Biochemist: An exposed histidine, with an arginine close by on the same strand, marks this site on the Bbp16 family capsid cement protein from Salmonella enterica. The binder is an antibody Fv, its heavy (HC) and light (LC) chains each numbered sequentially.

Target: MLFDQQNIFSDNQTITNSAVSDNTIDTGTSKDIGAGANIPVLIQVTETFNNLTSLAANIQTASSSSFNDGIDVATITIPKASLVQGYKASVITLPMHMKQYIRIHYVVTGTSPTTGKITAGIVDGVQTNG

Starting design: VH: EVKLVESGGGLVQPGGSLTLSCATSGFTFSNYEMYWVRQTPEKRLEWVAYIFSDGSEKYYSDAVKGRFTISRDNAKNTLFLQMSRLKSEDTAVYYCARDFQRAMDYWGQGTSVTVSS VL: DVVMTQTPLSLPVSLGDQASISCRSSQSLDYEYVPPPLHWYLQKPGQSPKLLIYKASNRASGVPDRFSGSGSGTDFTLKISRVEAEDLGVYFCSQSISNSNITFGGGTKLEIK

Backbone model:
Amino acid sequence: MLFDQQNIFSDNQTITNSAVSDNTIDTGTSKDIGAGANIPVLIQVTETFNNLTSLAANIQTASSSSFNDGIDVATITIPKASLVQGYKASVITLPMHMKQYIRIHYVVTGTSPTTGKITAGIVDGVQTNG
Amino acid sequence: EVKLVESGGGLVQPGGSLTLSCATSGFTFSNYEMYWVRQTPEKRLEWVAYIFSDGSEKYYSDAVKGRFTISRDNAKNTLFLQMSRLKSEDTAVYYCARDFQRAMDYWGQGTSVTVSS
Amino acid sequence: DVVMTQTPLSLPVSLGDQASISCRSSQSLDYEYVPPPLHWYLQKPGQSPKLLIYKASNRASGVPDRFSGSGSGTDFTLKISRVEAEDLGVYFCSQSISNSNITFGGGTKLEIK
């Protein structure tokens, strides 16, 4: 699956501690997102994790790039047993709660990993009207 | 055993400064976001500040914004609250607390700050 | 600011009674894909607060099953099915809807009749 750089939160991002995604996606204020339209987020483990108990991926949105008004709109918690290379998870966010900026806040529970990488992005983000 | 121990409270004049510390043990401190919360003499709980696990983002209540600074030293497992331009309204017991699921699952015993002339 | 209103202010009970404490927020805490960020804490006399319930209905580690949380939107309830002496103290609800918007209720004192 191919991601545009504008649609990628994490590109083989190493997670050793809780952290935000390397990239924040700016959806732009002019995008036409109808009620009920979905914004699918794909999260893929690209290197197996060790040590930790689980990894939570919190999808966050904000109207400011500083995320002062940031809120969690979706959460995926992946247990250690599933944090293996090739694992994929997806979540669909509703645009009625989405603001201009989107990122992922990764939260490590347990012992800090020394291995583990994530690739994550928005898939199928084609705009259909103007 | 998760432990949080605040220190550095005391009596201070209005306009003064004080730095609180929170020593932590029993968990991997660098993985957890942390909070400062205060309890007023009227026993109300008020959130003060919040910091990301790596220190990269910091958030403050409107009551303290511009006067207080939250910080952390992950190598020493210690959280800090630098307070300046203290007001009588800042009189409270100050707790550090650990984030869990947007809640605060462990709190320290608190350290008392009194701001009076 | 999201104002959290607790009722009652004081709740006298006999040991073994069921107790119910209400928390109301000034705005909805609902999101379609995330449980409401509404939490309950107990502060026993002379102690710091302890987490009981997180995200409306989830019991924190070590919390007995006689405690249960429920609610959505603006209205939330903590129930204790059979009050024990160790349950006495002040109960606080709290919301954490965003990184910079965290508020607490005024507290409900659970005490012996």

How do they meet?

Structural biologist: The structures, and every verdict on whether binding rises, falls or holds, are computed rather than measured. HC E33 hydrogen-bonds to that histidine, target H105, while HC E57 and HC R102 form salt bridges with target R103 and D72. LC CDR1 covers a largely hydrophobic patch, and LC CDR3 meets the target loop around N68.

Biochemist: What happens with HC N31K and HC Y59L together?

Structural biologist: A predicted loss, with no reliable pose. HC N31 in CDR1 hydrogen-bonds to target S18, G110 and S112, and HC Y59 in CDR2 to the backbone of target F67. Lysine may be too long for the first niche, and leucine has no hydroxyl, but either swap could be responsible.

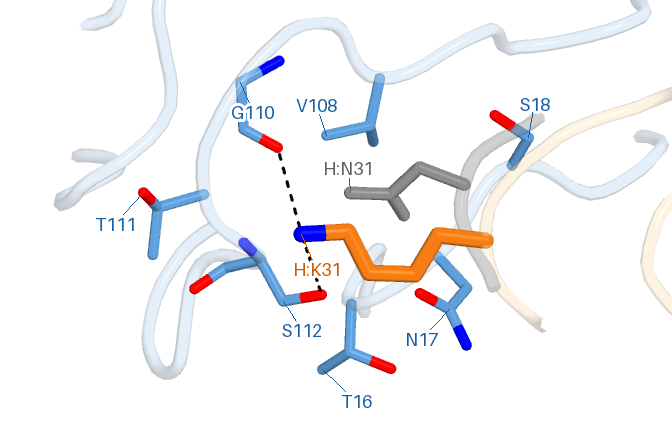
HC N31K near target S18, G110 and S112, with the old side chain gray, the new one orange and target residues blue. Throughout, dashed lines are the polar contacts of just the one model drawn; the description keeps to bonds found in a majority of the models.

Biochemist: And LC Y31F with LC V34T?

Structural biologist: That pair brings a large predicted gain and becomes the working design. In CDR1, phenylalanine keeps the tyrosine's packing against target I71 and H97 and adds V73. Threonine, about the size of valine, stays against target A74 and hydrogen-bonds to T75. Neighbouring LC Y33 gains a backbone bond to T75 too. The loop seems better matched to this strand, though the swaps' shares can't be separated.

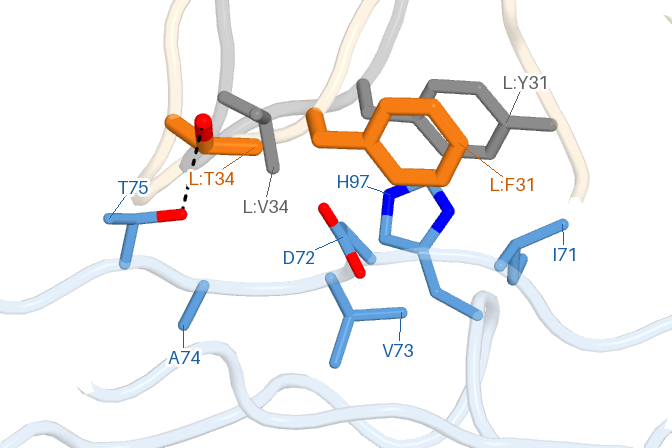
LC Y31F and LC V34T beside target I71, V73, A74, T75 and H97.

Biochemist: What about HC F52L?

Structural biologist: It gives a predicted gain and joins the working design. The CDR2 phenylalanine lies against target V20, R103 and H105, which leucine only grazes. Elsewhere, LC S100 gains a hydrogen bond to target N68 and HC Y59 one to the S66 backbone, while bonds to target G110 and H105 disappear. Perhaps less bulk lets the loops settle, but the contacts give no clear explanation.

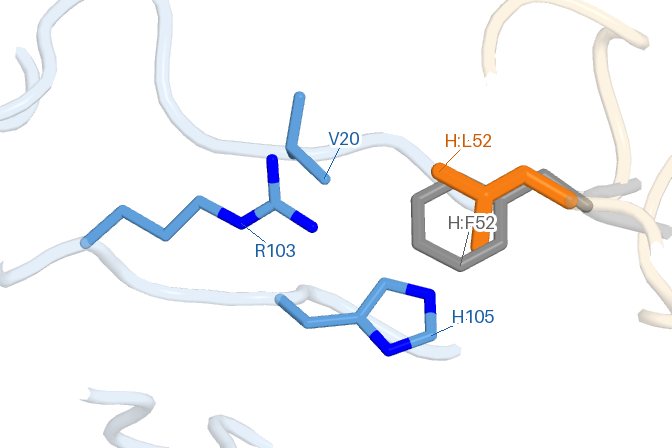
HC F52L facing target V20, R103 and H105.

Biochemist: How does HC Y50V fare?

Structural biologist: The predicted loss is large. This CDR2 tyrosine just brushes target H105, and valine makes no consistent target contact. So little contact hardly explains the result; the ring may support the surrounding loops.

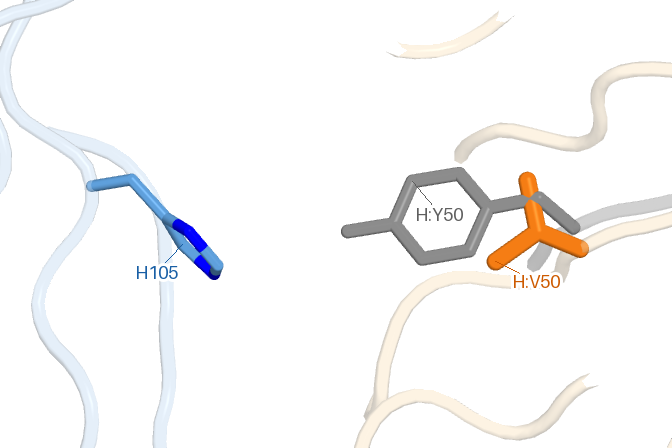
HC Y50V near target H105.

Biochemist: Suppose we combine HC S30G and LC T34K.

Structural biologist: A large predicted loss, and the complex cannot be modelled confidently. Glycine removes the hydroxyl that bonds to target N17. Lysine puts a long, charged chain where threonine fits against target V73 and A74 and bonds to T75. Either could contribute.

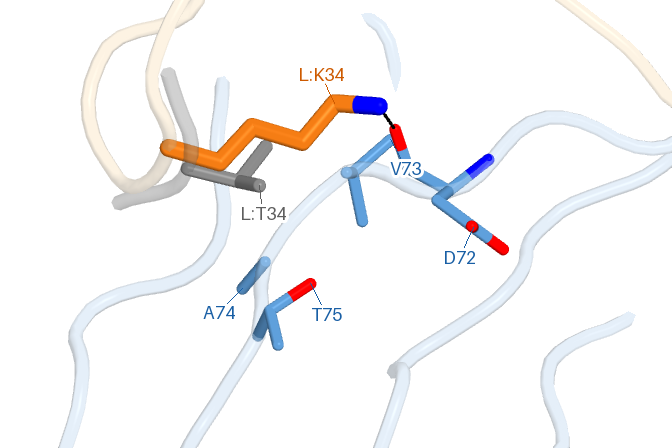
LC T34K alongside target D72, V73, A74 and T75.

Biochemist: What do HC E57Q and LC S98N do?

Structural biologist: Together they produce a predicted loss. Glutamine reduces the CDR2 salt bridge with target R103 to a hydrogen bond. In LC CDR3, asparagine keeps the serine's contact with target D69 and adds I71. The missing charge is a plausible cause, but it isn't isolated here.

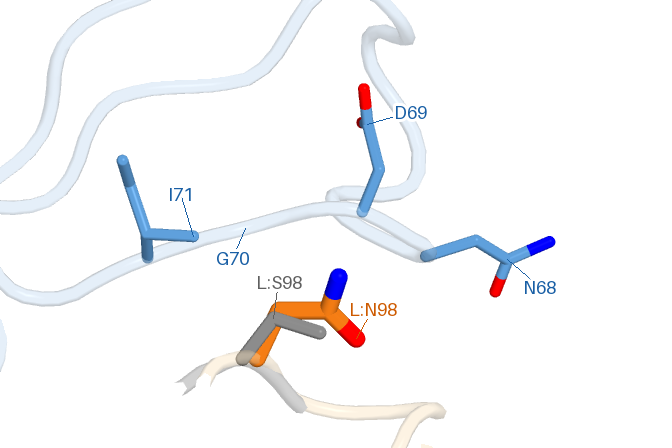
LC S98N beside target N68, D69, G70 and I71.

Biochemist: And LC Y33K?

Structural biologist: This variant shows a predicted loss. Tyrosine rests on target A74, V91 and I92. Lysine retains A74, V91 and the backbone bond to T75 but gives up I92, and LC T34 loses contact with A74. A broad ring probably covers this nonpolar patch better than a thin, charged chain.

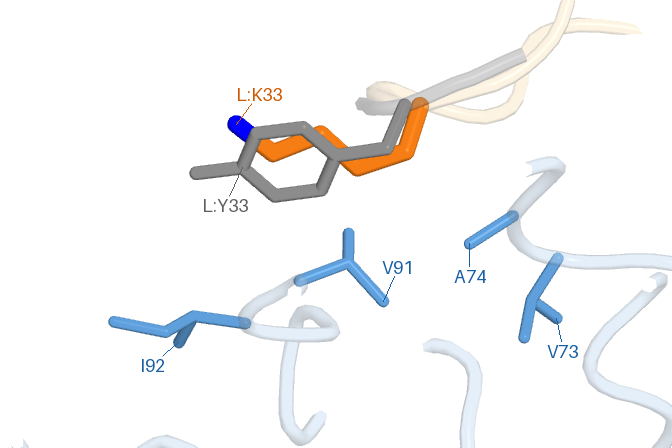
LC Y33K by target V73, A74, V91 and I92.

Biochemist: What comes of HC T28N with LC S98Y?

Structural biologist: Predicted binding is essentially unchanged, so the working design stands. In HC CDR1, asparagine turns a glancing contact with target S112 into a hydrogen bond. The LC tyrosine reaches target I71 as well as D69. Extra contacts need not add up to a benefit.

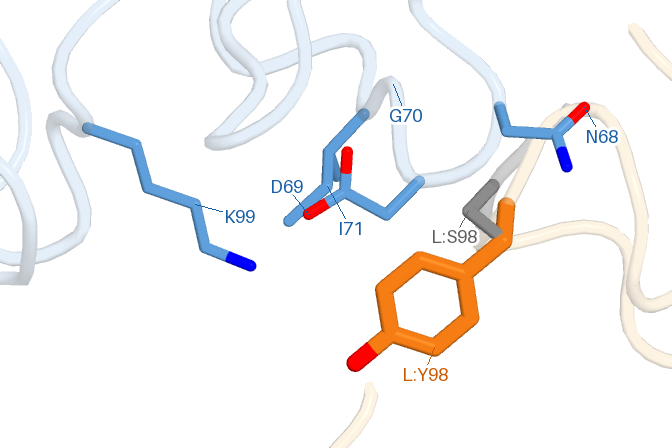
LC S98Y near target D69, I71 and K99.

Biochemist: And HC T28S alone?

Structural biologist: The prediction holds about level, and threonine stays. Both residues skim target G110 and S112, with serine also brushing T111. This position appears peripheral and tolerant of small polar side chains.

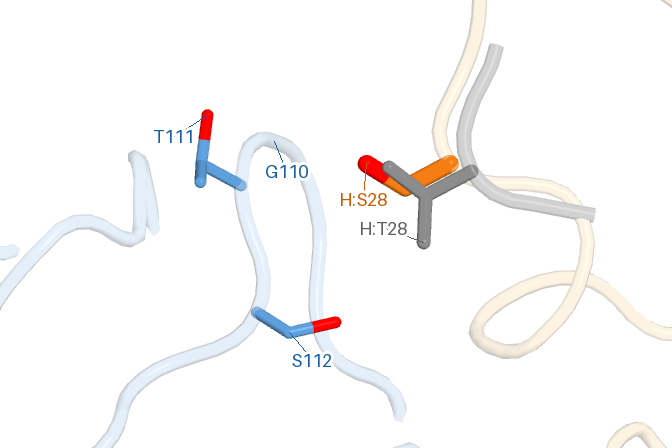
HC T28S next to target G110, T111 and S112.

Biochemist: What does LC S100Y do?

Structural biologist: It leads to a predicted loss. This CDR3 serine hydrogen-bonds to both the backbone and side chain of target N68. Tyrosine merely leans on N68, and LC N99 loses its bond to the target F67 backbone. The hydroxyl probably sits too far out to replace serine's.

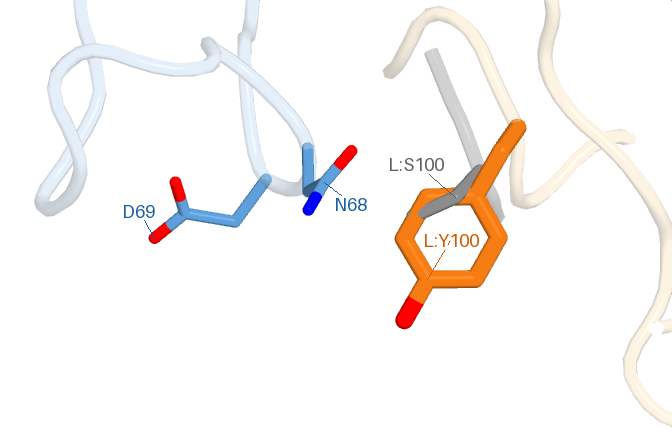
LC S100Y beside target N68 and D69.

Biochemist: How about its neighbour, LC N99R?

Structural biologist: A large predicted loss follows. Asparagine nestles against target G70 and hydrogen-bonds to the F67 backbone, while its own backbone bonds to G70's. Arginine trades all that for a bond to target H105. LC S100 also loses its packing and side-chain bond with target N68, and HC Y59 its bond to S66. The long side chain seems to disturb the whole grip on this loop.

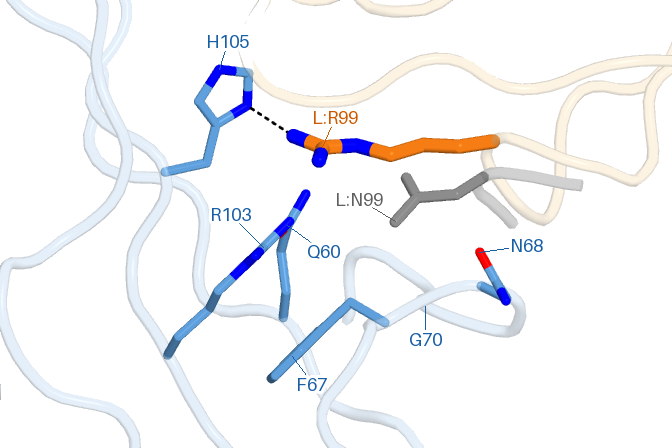
LC N99R among target F67, N68, G70, R103 and H105.

Biochemist: What happens with HC Y59K and LC F31A?

Structural biologist: The pair incurs a large predicted loss and yields no dependable pose. Two rings go at once: the tyrosine that bonds to the target S66 backbone and covers F67 and N68, and the phenylalanine against I71, V73 and H97. Lost packing is a likely reason, though neither swap can be singled out.

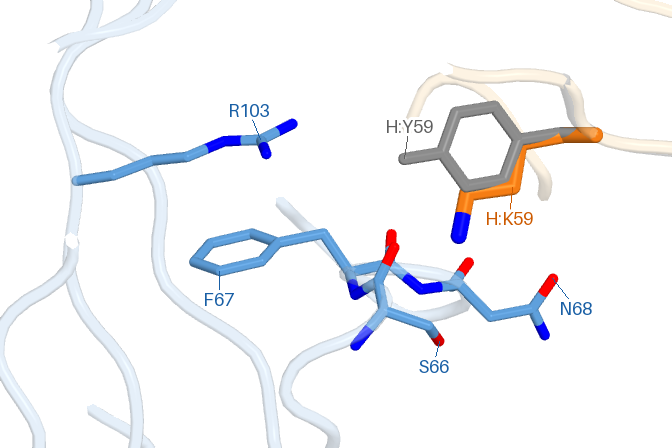
HC Y59K near target S66, F67, N68 and R103, with the variant overlaid on the earlier design's pose.

Biochemist: And HC S30N?

Structural biologist: There is no appreciable predicted change, and serine is retained. Its hydrogen bond to target N17 gives way to faint contacts with N17, S18 and S112, suggesting that the bond is dispensable.

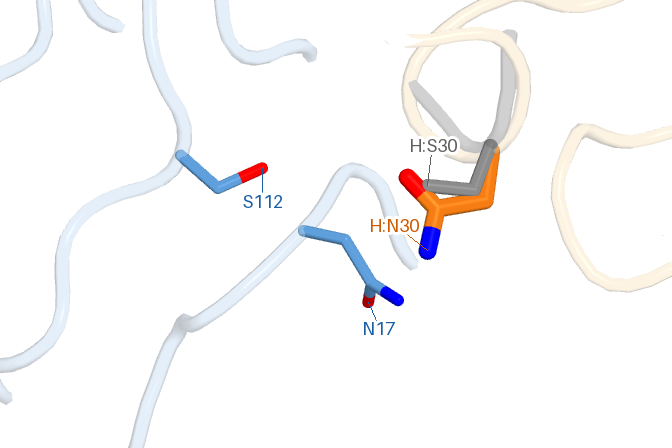
HC S30N near target N17 and S112.

Biochemist: What about LC S100I?

Structural biologist: That is a predicted loss. Isoleucine touches target N68 but forms neither of serine's hydrogen bonds. As with tyrosine, bulk apparently cannot substitute for a hydroxyl held close to the backbone.

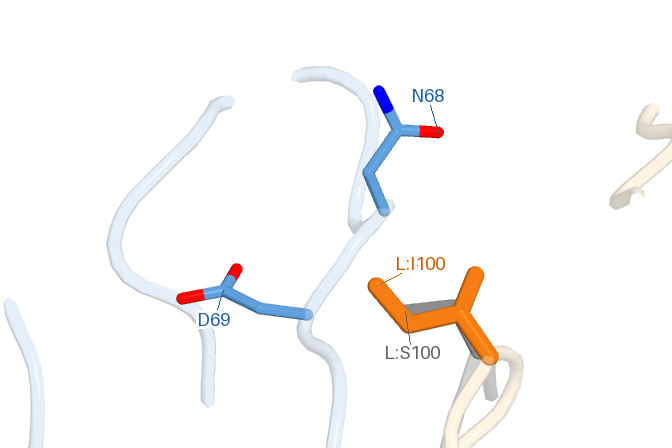
LC S100I next to target N68 and D69.

Biochemist: Which design comes out best overall?

Structural biologist: The one carrying LC Y31F, LC V34T and HC F52L. It shows a large predicted gain over the start, with a moderately confident interface.

Final design: VH: EVKLVESGGGLVQPGGSLTLSCATSGFTFSNYEMYWVRQTPEKRLEWVAYILSDGSEKYYSDAVKGRFTISRDNAKNTLFLQMSRLKSEDTAVYYCARDFQRAMDYWGQGTSVTVSS VL: DVVMTQTPLSLPVSLGDQASISCRSSQSLDFEYTPPPLHWYLQKPGQSPKLLIYKASNRASGVPDRFSGSGSGTDFTLKISRVEAEDLGVYFCSQSISNSNITFGGGTKLEIK

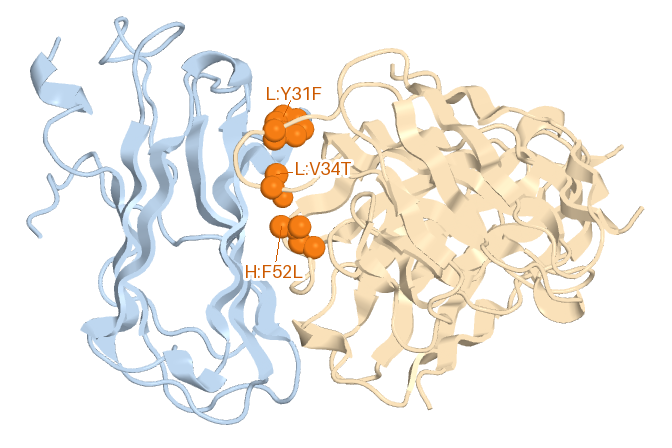
The whole final complex, with the target pale blue, the binder pale orange and side chains that differ from the start as orange spheres.

Biochemist: So what does this target want from a binder?

Structural biologist: The predictions favor rings on its hydrophobic patch: LC Y33 over target A74, V91 and I92, and LC F31 against I71, V73 and H97, paired with a compact LC T34 that bonds to T75. The target loop from S66 to G70 suits short hydrogen-bonding side chains, LC N99 and S100, with HC Y59 alongside. Near target H105, leucine is preferred to phenylalanine at HC 52, yet tyrosine to valine at HC 50.

The best model also keeps HC E57 opposite target R103, HC R102 opposite D72, HC E33 on H105 and HC N31 by S18 and S112, although no variant tests these individually. HC 28 and 30 tolerate modest polar swaps, and variants enlarging LC 98 bring no predicted gain. Avoid long positive side chains at LC 33 and 99, bulk at LC 100, and removing the HC 59 and LC 31 rings together.